# A nanobody against a DUF4352 domain from Actinomadura

A loop tyrosine is the most distinctive residue of the site studied here on the DUF4352 domain-containing protein of Actinomadura. In the starting complex, framework residues and all three CDRs of a 121-residue nanobody gather around it. Nothing is measured in the laboratory: the structures are computed, and each effect is judged from the predicted interface.

Target sequence: MTARIAAALTVLGLALTACTNPLSSKAEPSPSKPQETPASPSAPAALQLGTPGTAATPYVAASVTALTYRQPLPGRRLPRTGFEWAGAEVETCMKRSANPAATVAVQAWSLRLPDGSTVQPEEPPATDYEVTLYPVNPRKLPAGACVRGWAVFEVPGKVRASGVVYKARESDSPIAPITWAIGD

Starting nanobody: QVQLVESGGGLVQAGDSLRLSCAASGLTSSNYVMGWFRQAPGREREFVASIDWSDGSTYGTDSVKGRFAISRDNAKNTMYLQMNSLKPEDTAVYYCAAETQRGPWDFSVYWGQGTQVTVSS

In silico complex, binder last:
Amino acid sequence: MTARIAAALTVLGLALTACTNPLSSKAEPSPSKPQETPASPSAPAALQLGTPGTAATPYVAASVTALTYRQPLPGRRLPRTGFEWAGAEVETCMKRSANPAATVAVQAWSLRLPDGSTVQPEEPPATDYEVTLYPVNPRKLPAGACVRGWAVFEVPGKVRASGVVYKARESDSPIAPITWAIGD
Amino acid sequence: QVQLVESGGGLVQAGDSLRLSCAASGLTSSNYVMGWFRQAPGREREFVASIDWSDGSTYGTDSVKGRFAISRDNAKNTMYLQMNSLKPEDTAVYYCAAETQRGPWDFSVYWGQGTQVTVSS
Repeated sequence: MTARIAAALTVLGLALTACTNPLSSKAEPSPSKPQETPASPSAPAALQLGTPGTAATPYVAASVTALTYRQPLPGRRLPRTGFEWAGAEVETCMKRSANPAATVAVQAWSLRLPDGSTVQPEEPPATDYEVTLYPVNPRKLPAGACVRGWAVFEVPGKVRASGVVYKARESDSPIAPITWAIGD
Repeated sequence: QVQLVESGGGLVQAGDSLRLSCAASGLTSSNYVMGWFRQAPGREREFVASIDWSDGSTYGTDSVKGRFAISRDNAKNTMYLQMNSLKPEDTAVYYCAAETQRGPWDFSVYWGQGTQVTVSS
């Protein structure tokens, strides 16, 4: 190639002028661009229960899944007046962990109500429930291991949650929120 | 403000050694992991090695085991990657990254600018 700039001349014809541009600069824009529709480009649609989502950082990768939803969820103690217990059976499977301090706990899970509000999980003793609870206290999860259990929520009576949400507490987390739709 | 600055890259011959450095500032606790990633032309960025800043434990990918060693100097808040027996396939831009965990499954991640390592024939 040698500074046989002749090839650069071809590029130059592109670069110096007519093209300012990623790739299709000189040609009129293709009419096939779907950007004319108002885009909500960011978040994927809610998943179906049982469909795994991916949560990852540079050091950690996991499969996270909301498996099953129950409302009411039977338990040993009564909820507050006007409320009922709900539960989501959830699972995290660690695929890669180059951060050996990485932990999982129920606080990453929440419910979304139809009015757009969220409900944070309860932290009850395991003896309150017949079902196996998702860890309330932080638990290290090595690569190749899974943890599955129920997250418990106190929801307003006669209100069915619309989604299960997996979300970091802080908004600047590299792990995007994942939502599973709760059907009727 | 967290900053990570890599240095020590360069052009070397196969079989040579290099030591990369990553100087960190703005990290106020020891509860983080710090490590090295690399990206060869036309390939995805891949994990190389890491060190848990709280206890010094290390983890490295299989392809560099026995040849690369990660270490730290706590007083200088600096991490090192000693690369021995370099091969042409080690040619890449090497990036420093730090990851803190603020709560269960809640992370902050910081990246350096990268340093080029080129290993010839």

Numbering runs sequentially along each chain and follows no antibody scheme. Each design makes one replacement in the parent sequence, the best binder sequence up to that point, and is compared with it.

## The CDR2 edge and the CDR3 loop

The D52S change seems to help predicted binding. In CDR2, binder Asp52 rests against target Pro100, whereas serine only grazes it. No new contact accounts for the gain, although a small, neutral side chain may be easier than a carboxylate to place beside a nonpolar ring. D52S enters the parent sequence.

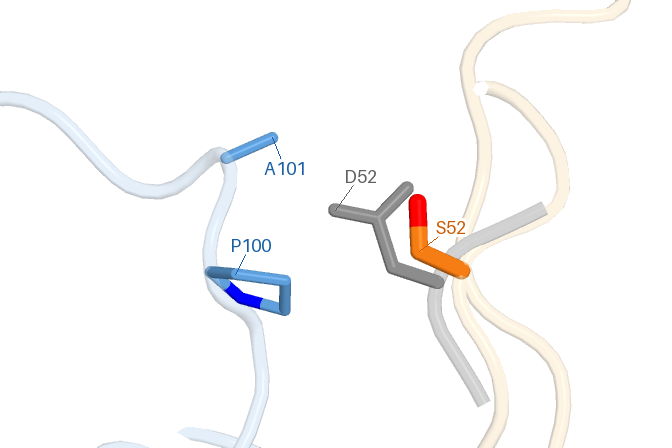
D52S beside target Pro100 and Ala101, with the old side chain in gray, the new one in orange and target residues in blue. Only one of the repeated predictions is pictured each time, with dashes for its possible hydrogen bonds; the text counts only contacts that most of the models share.

Applied to the parent sequence, W105M is predicted to favor binding. Binder Trp105, in CDR3, covers a largely hydrophobic patch that includes target Ala55, Val60, Ala62, Met94 and Ile175, and hydrogen-bonds to target Tyr166. Methionine covers less, packing on target Val104, Tyr166 and Ile175, but keeps the backbone-to-backbone hydrogen bond with target Thr103. A flexible chain may fit here more comfortably than a rigid ring system. W105M is carried forward.

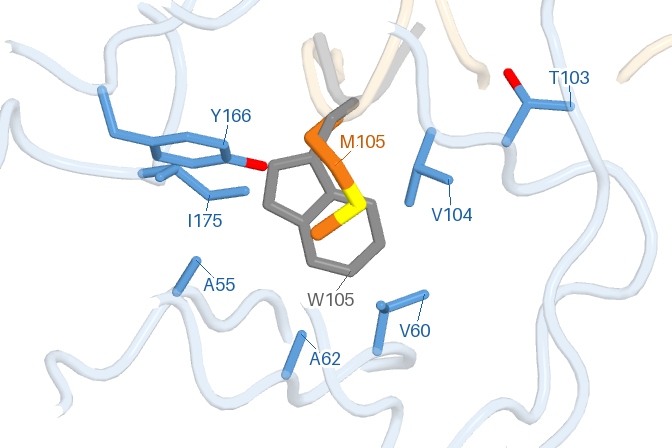
W105M with target Ala55, Val60, Ala62, Thr103, Val104, Tyr166 and Ile175.

It seems that S57T, when placed in the parent sequence, is inconsequential for predicted binding. Binder Ser57 only brushes target Pro100, and threonine makes no consistent contact, so little is at stake at this stage. The parent sequence is unchanged.

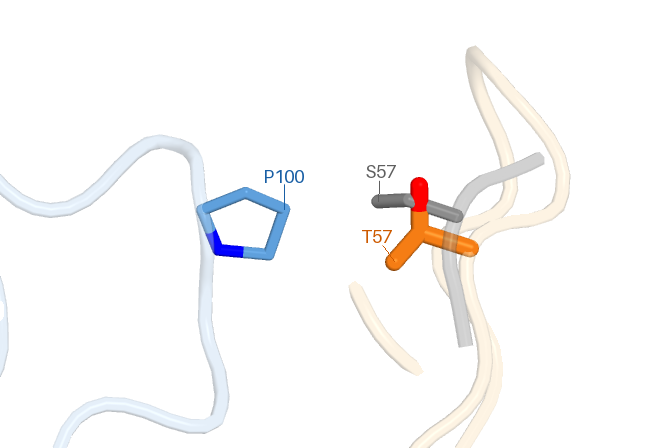
S57T near target Pro100.

Seemingly, the Q101P variant's predicted affinity is about the same as that of the parent sequence. Binder Gln101 packs on target Ala102 and hydrogen-bonds to both the side chain and backbone of target Thr103. Proline gives up these bonds and lies against target Ala101 in a shifted pose, which may compensate for the loss. Glutamine stays.

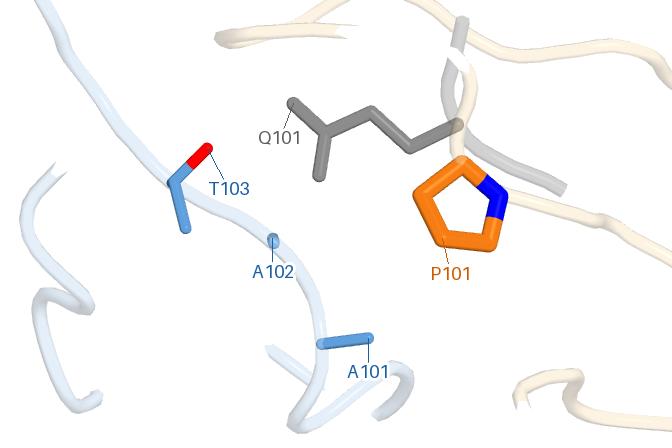
Q101P with target Ala101, Ala102 and Thr103.

## Around the target's tyrosine and asparagine loops

The A97W change seems to hurt predicted binding severely. At the base of CDR3, binder Ala97 packs on target Tyr59 and hydrogen-bonds to it through its own backbone. With tryptophan, no reliable pose emerges, so its contacts cannot be described. The indole probably takes up room that the tyrosine needs, and the replacement is dropped.

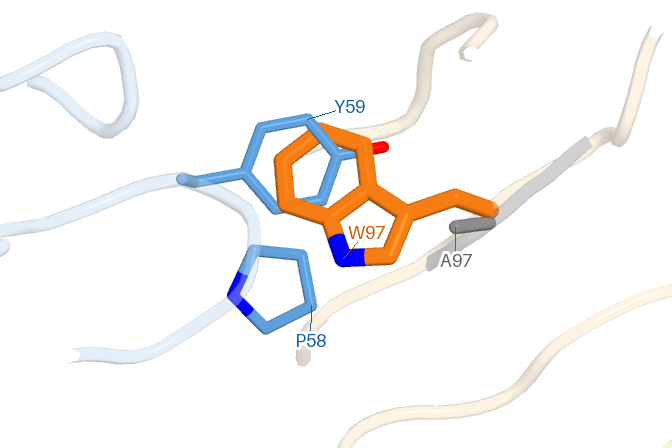
A97W, laid onto the parent pose, with target Pro58 and Tyr59.

Applied to the parent sequence, Y59V is roughly neutral for predicted binding. The binder's own Tyr59, in CDR2, packs on target Ala98, and valine does the same. The aromatic ring appears dispensable for this contact, and the parent sequence stands.

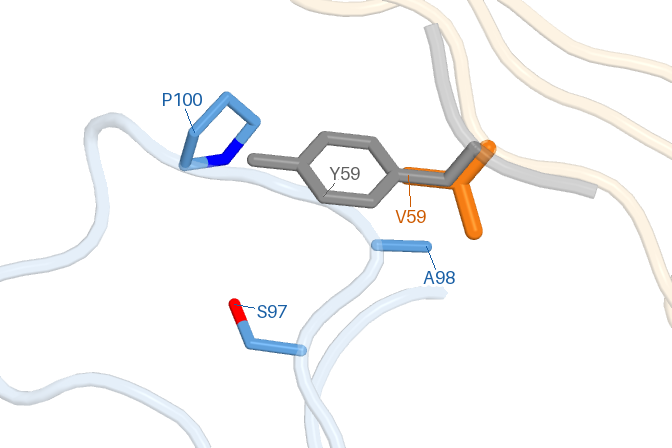
Binder Y59V with target Ser97, Ala98 and Pro100.

It seems that Y59N, when placed in the parent sequence, is favorable to predicted binding. Asparagine loses the contact with target Ala98 and forms no steady one of its own, but the neighborhood rearranges. Binder Val33 moves from target Asn99 to Ala98, and binder Glu99 gives up its hydrogen bond to Asn99. Binder Ser52 leaves target Pro100 to pack on Asn99 and hydrogen-bond to its backbone. The benefit is probably indirect, with a small polar residue letting CDR2 settle differently. Y59N joins the parent sequence.

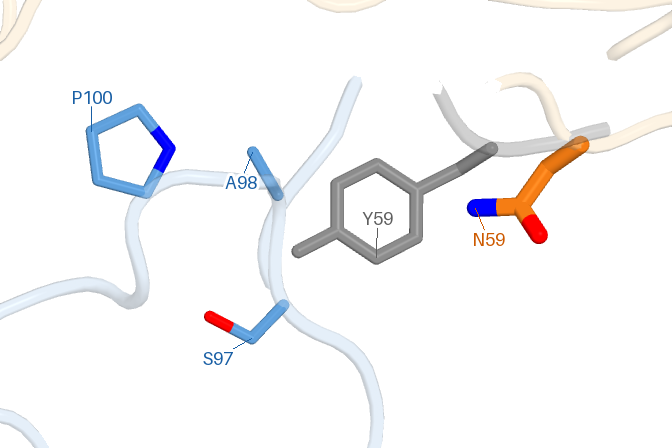
Binder Y59N with target Ser97, Ala98 and Pro100.

Seemingly, the S52H variant's predicted affinity is lower than that of the parent sequence. Histidine packs on target Pro100, as aspartate does in the starting design, and loses serine's packing and backbone hydrogen bond at target Asn99. Binder Asp55 and Ser57 also lose their hydrogen bonds to Asn99, although binder Glu99 regains one. The larger side chain may hold CDR2 away from this loop, so serine is kept.

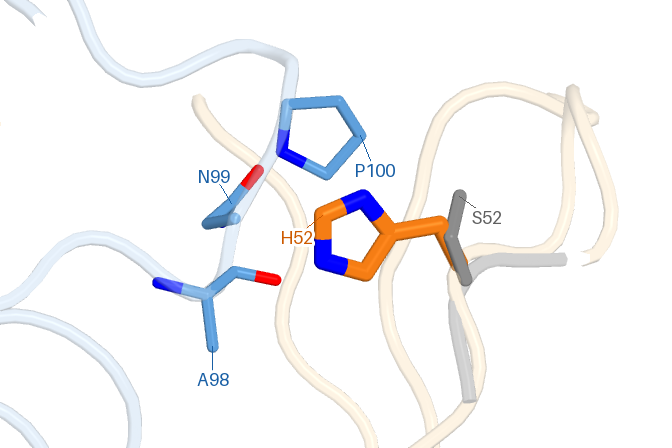
S52H with target Ala98, Asn99 and Pro100.

## CDR3 and the floor of the interface

The V109F change seems to hurt predicted binding greatly. Binder Val109 packs on target Pro58 and Pro174. Phenylalanine keeps Pro58 but exchanges Pro174 for target Tyr59, and binder Ser52 loses its hold on target Asn99. A compact aliphatic group likely suits the prolines better than a ring that intrudes on the tyrosine's surroundings. Valine remains.

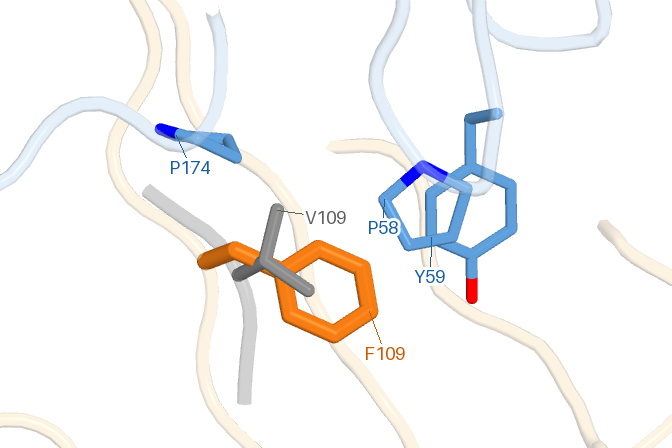
V109F with target Pro58, Tyr59 and Pro174.

Applied to the parent sequence, M105Y is predicted to disfavor binding strongly. In this parent, binder Met105 packs on target Val60, Val104 and Tyr166. Tyrosine spreads over much the same patch as the original tryptophan, including target Ala55, Ala62 and Met94, but loses the backbone hydrogen bond with target Thr103. The bond from binder Ser52 to target Asn99 also disappears. Both aromatic residues touch more of the patch and fare worse than methionine, suggesting that fit matters more than coverage. Methionine is retained.

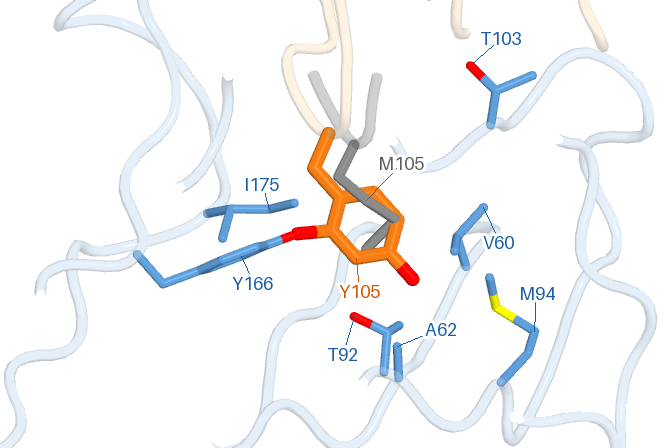
M105Y with target Val60, Ala62, Met94, Thr103, Tyr166 and Ile175.

It seems that G35E, when placed in the parent sequence, is highly unfavorable to predicted binding. The backbone of binder Gly35 hydrogen-bonds to target Tyr59, whereas glutamate has no stable contact. The pose shifts, and binder Phe37 and Phe47 lose their packing on target Pro58 and Tyr59, respectively. Glycine presumably leaves a space for the tyrosine that a charged side chain would obstruct. The replacement is discarded.

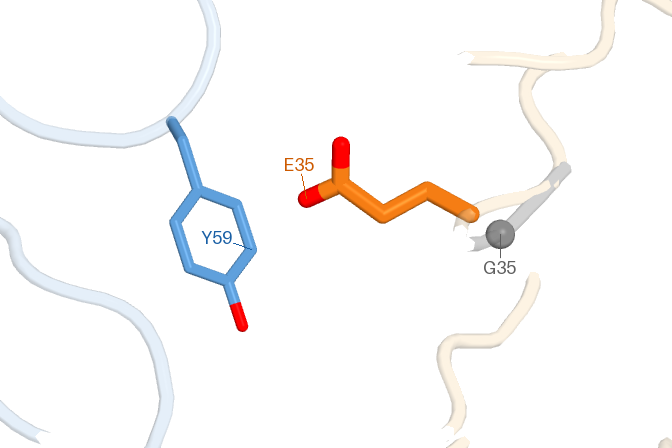
G35E beside target Tyr59, with the old binder laid onto the new pose.

Seemingly, the P104V variant's predicted affinity is far lower than that of the parent sequence. Binder Pro104 packs on target Val104, Ala105 and Pro138. Valine keeps the first two but misses Pro138, and binder Gln101 stops packing on target Thr103. These modest changes hardly explain so large a drop; proline may also hold CDR3 in a suitable shape. It stays in place.

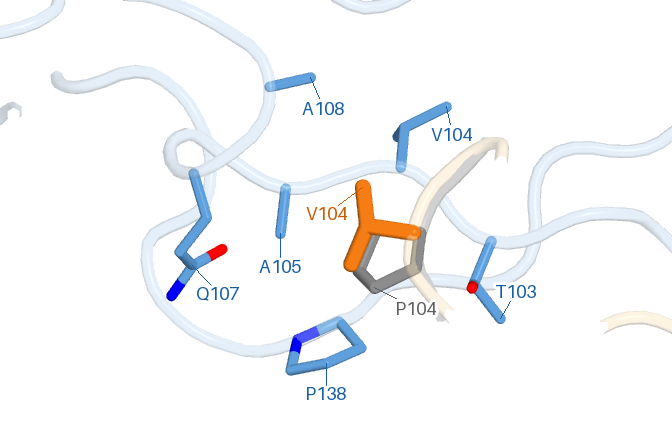
Binder P104V with target Thr103, Val104, Ala105 and Pro138.

The Q101F change seems to hurt predicted binding. Phenylalanine packs on target Thr103 but lacks glutamine's hydrogen bonds to it and the contact with target Ala102. Further along the loop, binder Met105 loses target Val104 and Tyr166, and binder Asp106 loses target Ala168. Because proline forgoes the same bonds without penalty in an earlier parent, the likelier cause is a bulky ring unseating CDR3. The parent sequence keeps glutamine.

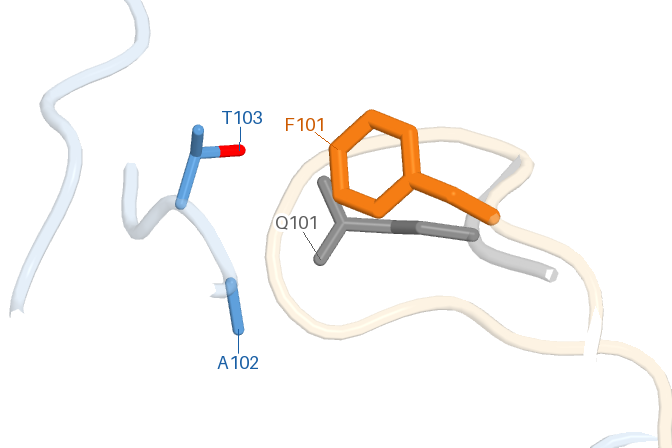
Q101F with target Ala102 and Thr103.

## The CDR1 and CDR2 walls

Applied to the parent sequence, V33W is predicted to disfavor binding sharply. Binder Val33 packs on target Tyr59 and Ala98. Tryptophan instead packs on target Asn99 and Pro100, hydrogen-bonds to Asn99, and makes a backbone hydrogen bond to Tyr59. Meanwhile, binder Phe47 loses Tyr59 and binder Ser52 loses Asn99. The new contacts apparently fail to repay the disturbance, and the replacement is not adopted.

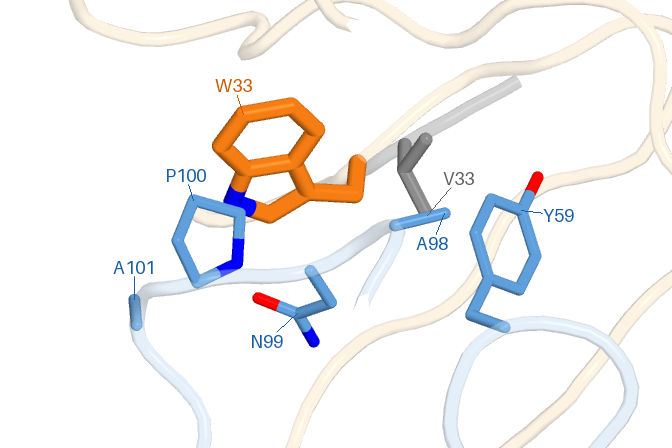
V33W with target Tyr59, Ala98, Asn99 and Pro100.

It seems that S50V, when placed in the parent sequence, is unfavorable to predicted binding. Both serine and valine at binder position 50 pack on target Tyr59. With valine, however, binder Val33 moves from target Ala98 back to Asn99, and binder Ser52 loses its contacts with Asn99. The branched side chain may crowd the tyrosine enough to displace these neighbors. Serine is left in place.

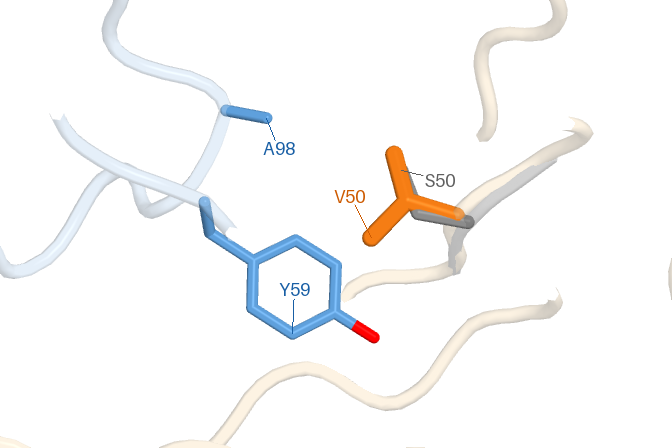
S50V with target Tyr59 and Ala98, the old binder laid onto the new pose.

## What the target wants from a binder

The best design is D52S+W105M+Y59N. It is predicted to bind far better than the starting nanobody, and its interface is modelled with confidence.

Final sequence: QVQLVESGGGLVQAGDSLRLSCAASGLTSSNYVMGWFRQAPGREREFVASISWSDGSTNGTDSVKGRFAISRDNAKNTMYLQMNSLKPEDTAVYYCAAETQRGPMDFSVYWGQGTQVTVSS

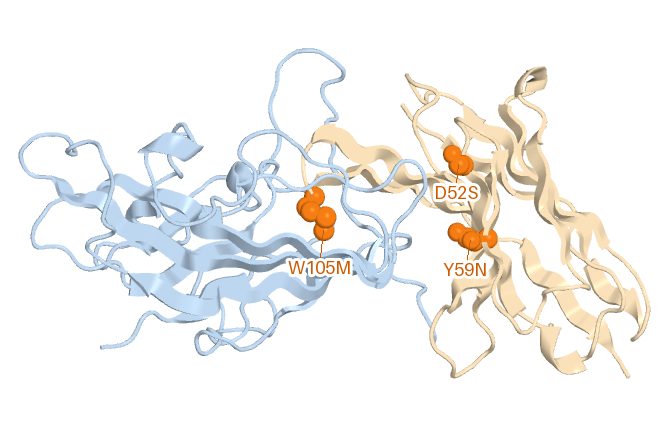
The final complex, with the target in pale blue, the binder in pale orange and the side chains that differ from the start as orange spheres.

The predictions favor an uncrowded pocket for target Tyr59. Binder Gly35 and Ala97 supply backbone hydrogen bonds, while binder Val33 and Ser50 form compact walls. Binder Phe37, Phe47 and Trp111, all untested, add aromatic packing around target Pro58 and Tyr59, and binder Val109 suits target Pro58 and Pro174.

Along target Ala98 to Pro100, they favor small polar residues: serine at binder position 52, bonded to the Asn99 backbone alongside hydrogen bonds to that residue from binder Asp55 and Ser57, and asparagine at binder position 59.

In CDR3, they favor proline at 104 and a flexible hydrophobic methionine at 105, with its backbone paired to target Thr103. Binder position 101 accepts glutamine or, in an earlier parent, proline. Binder Phe107 packs on target Val60 and Ile175, and binder Arg102 forms a salt bridge with target Asp172, though neither is varied here.

The main thing to avoid is added bulk, especially around target Tyr59. Larger side chains at binder positions 33, 35, 50, 52, 97, 101, 105 and 109 all lower predicted binding, even when they reach more of the target.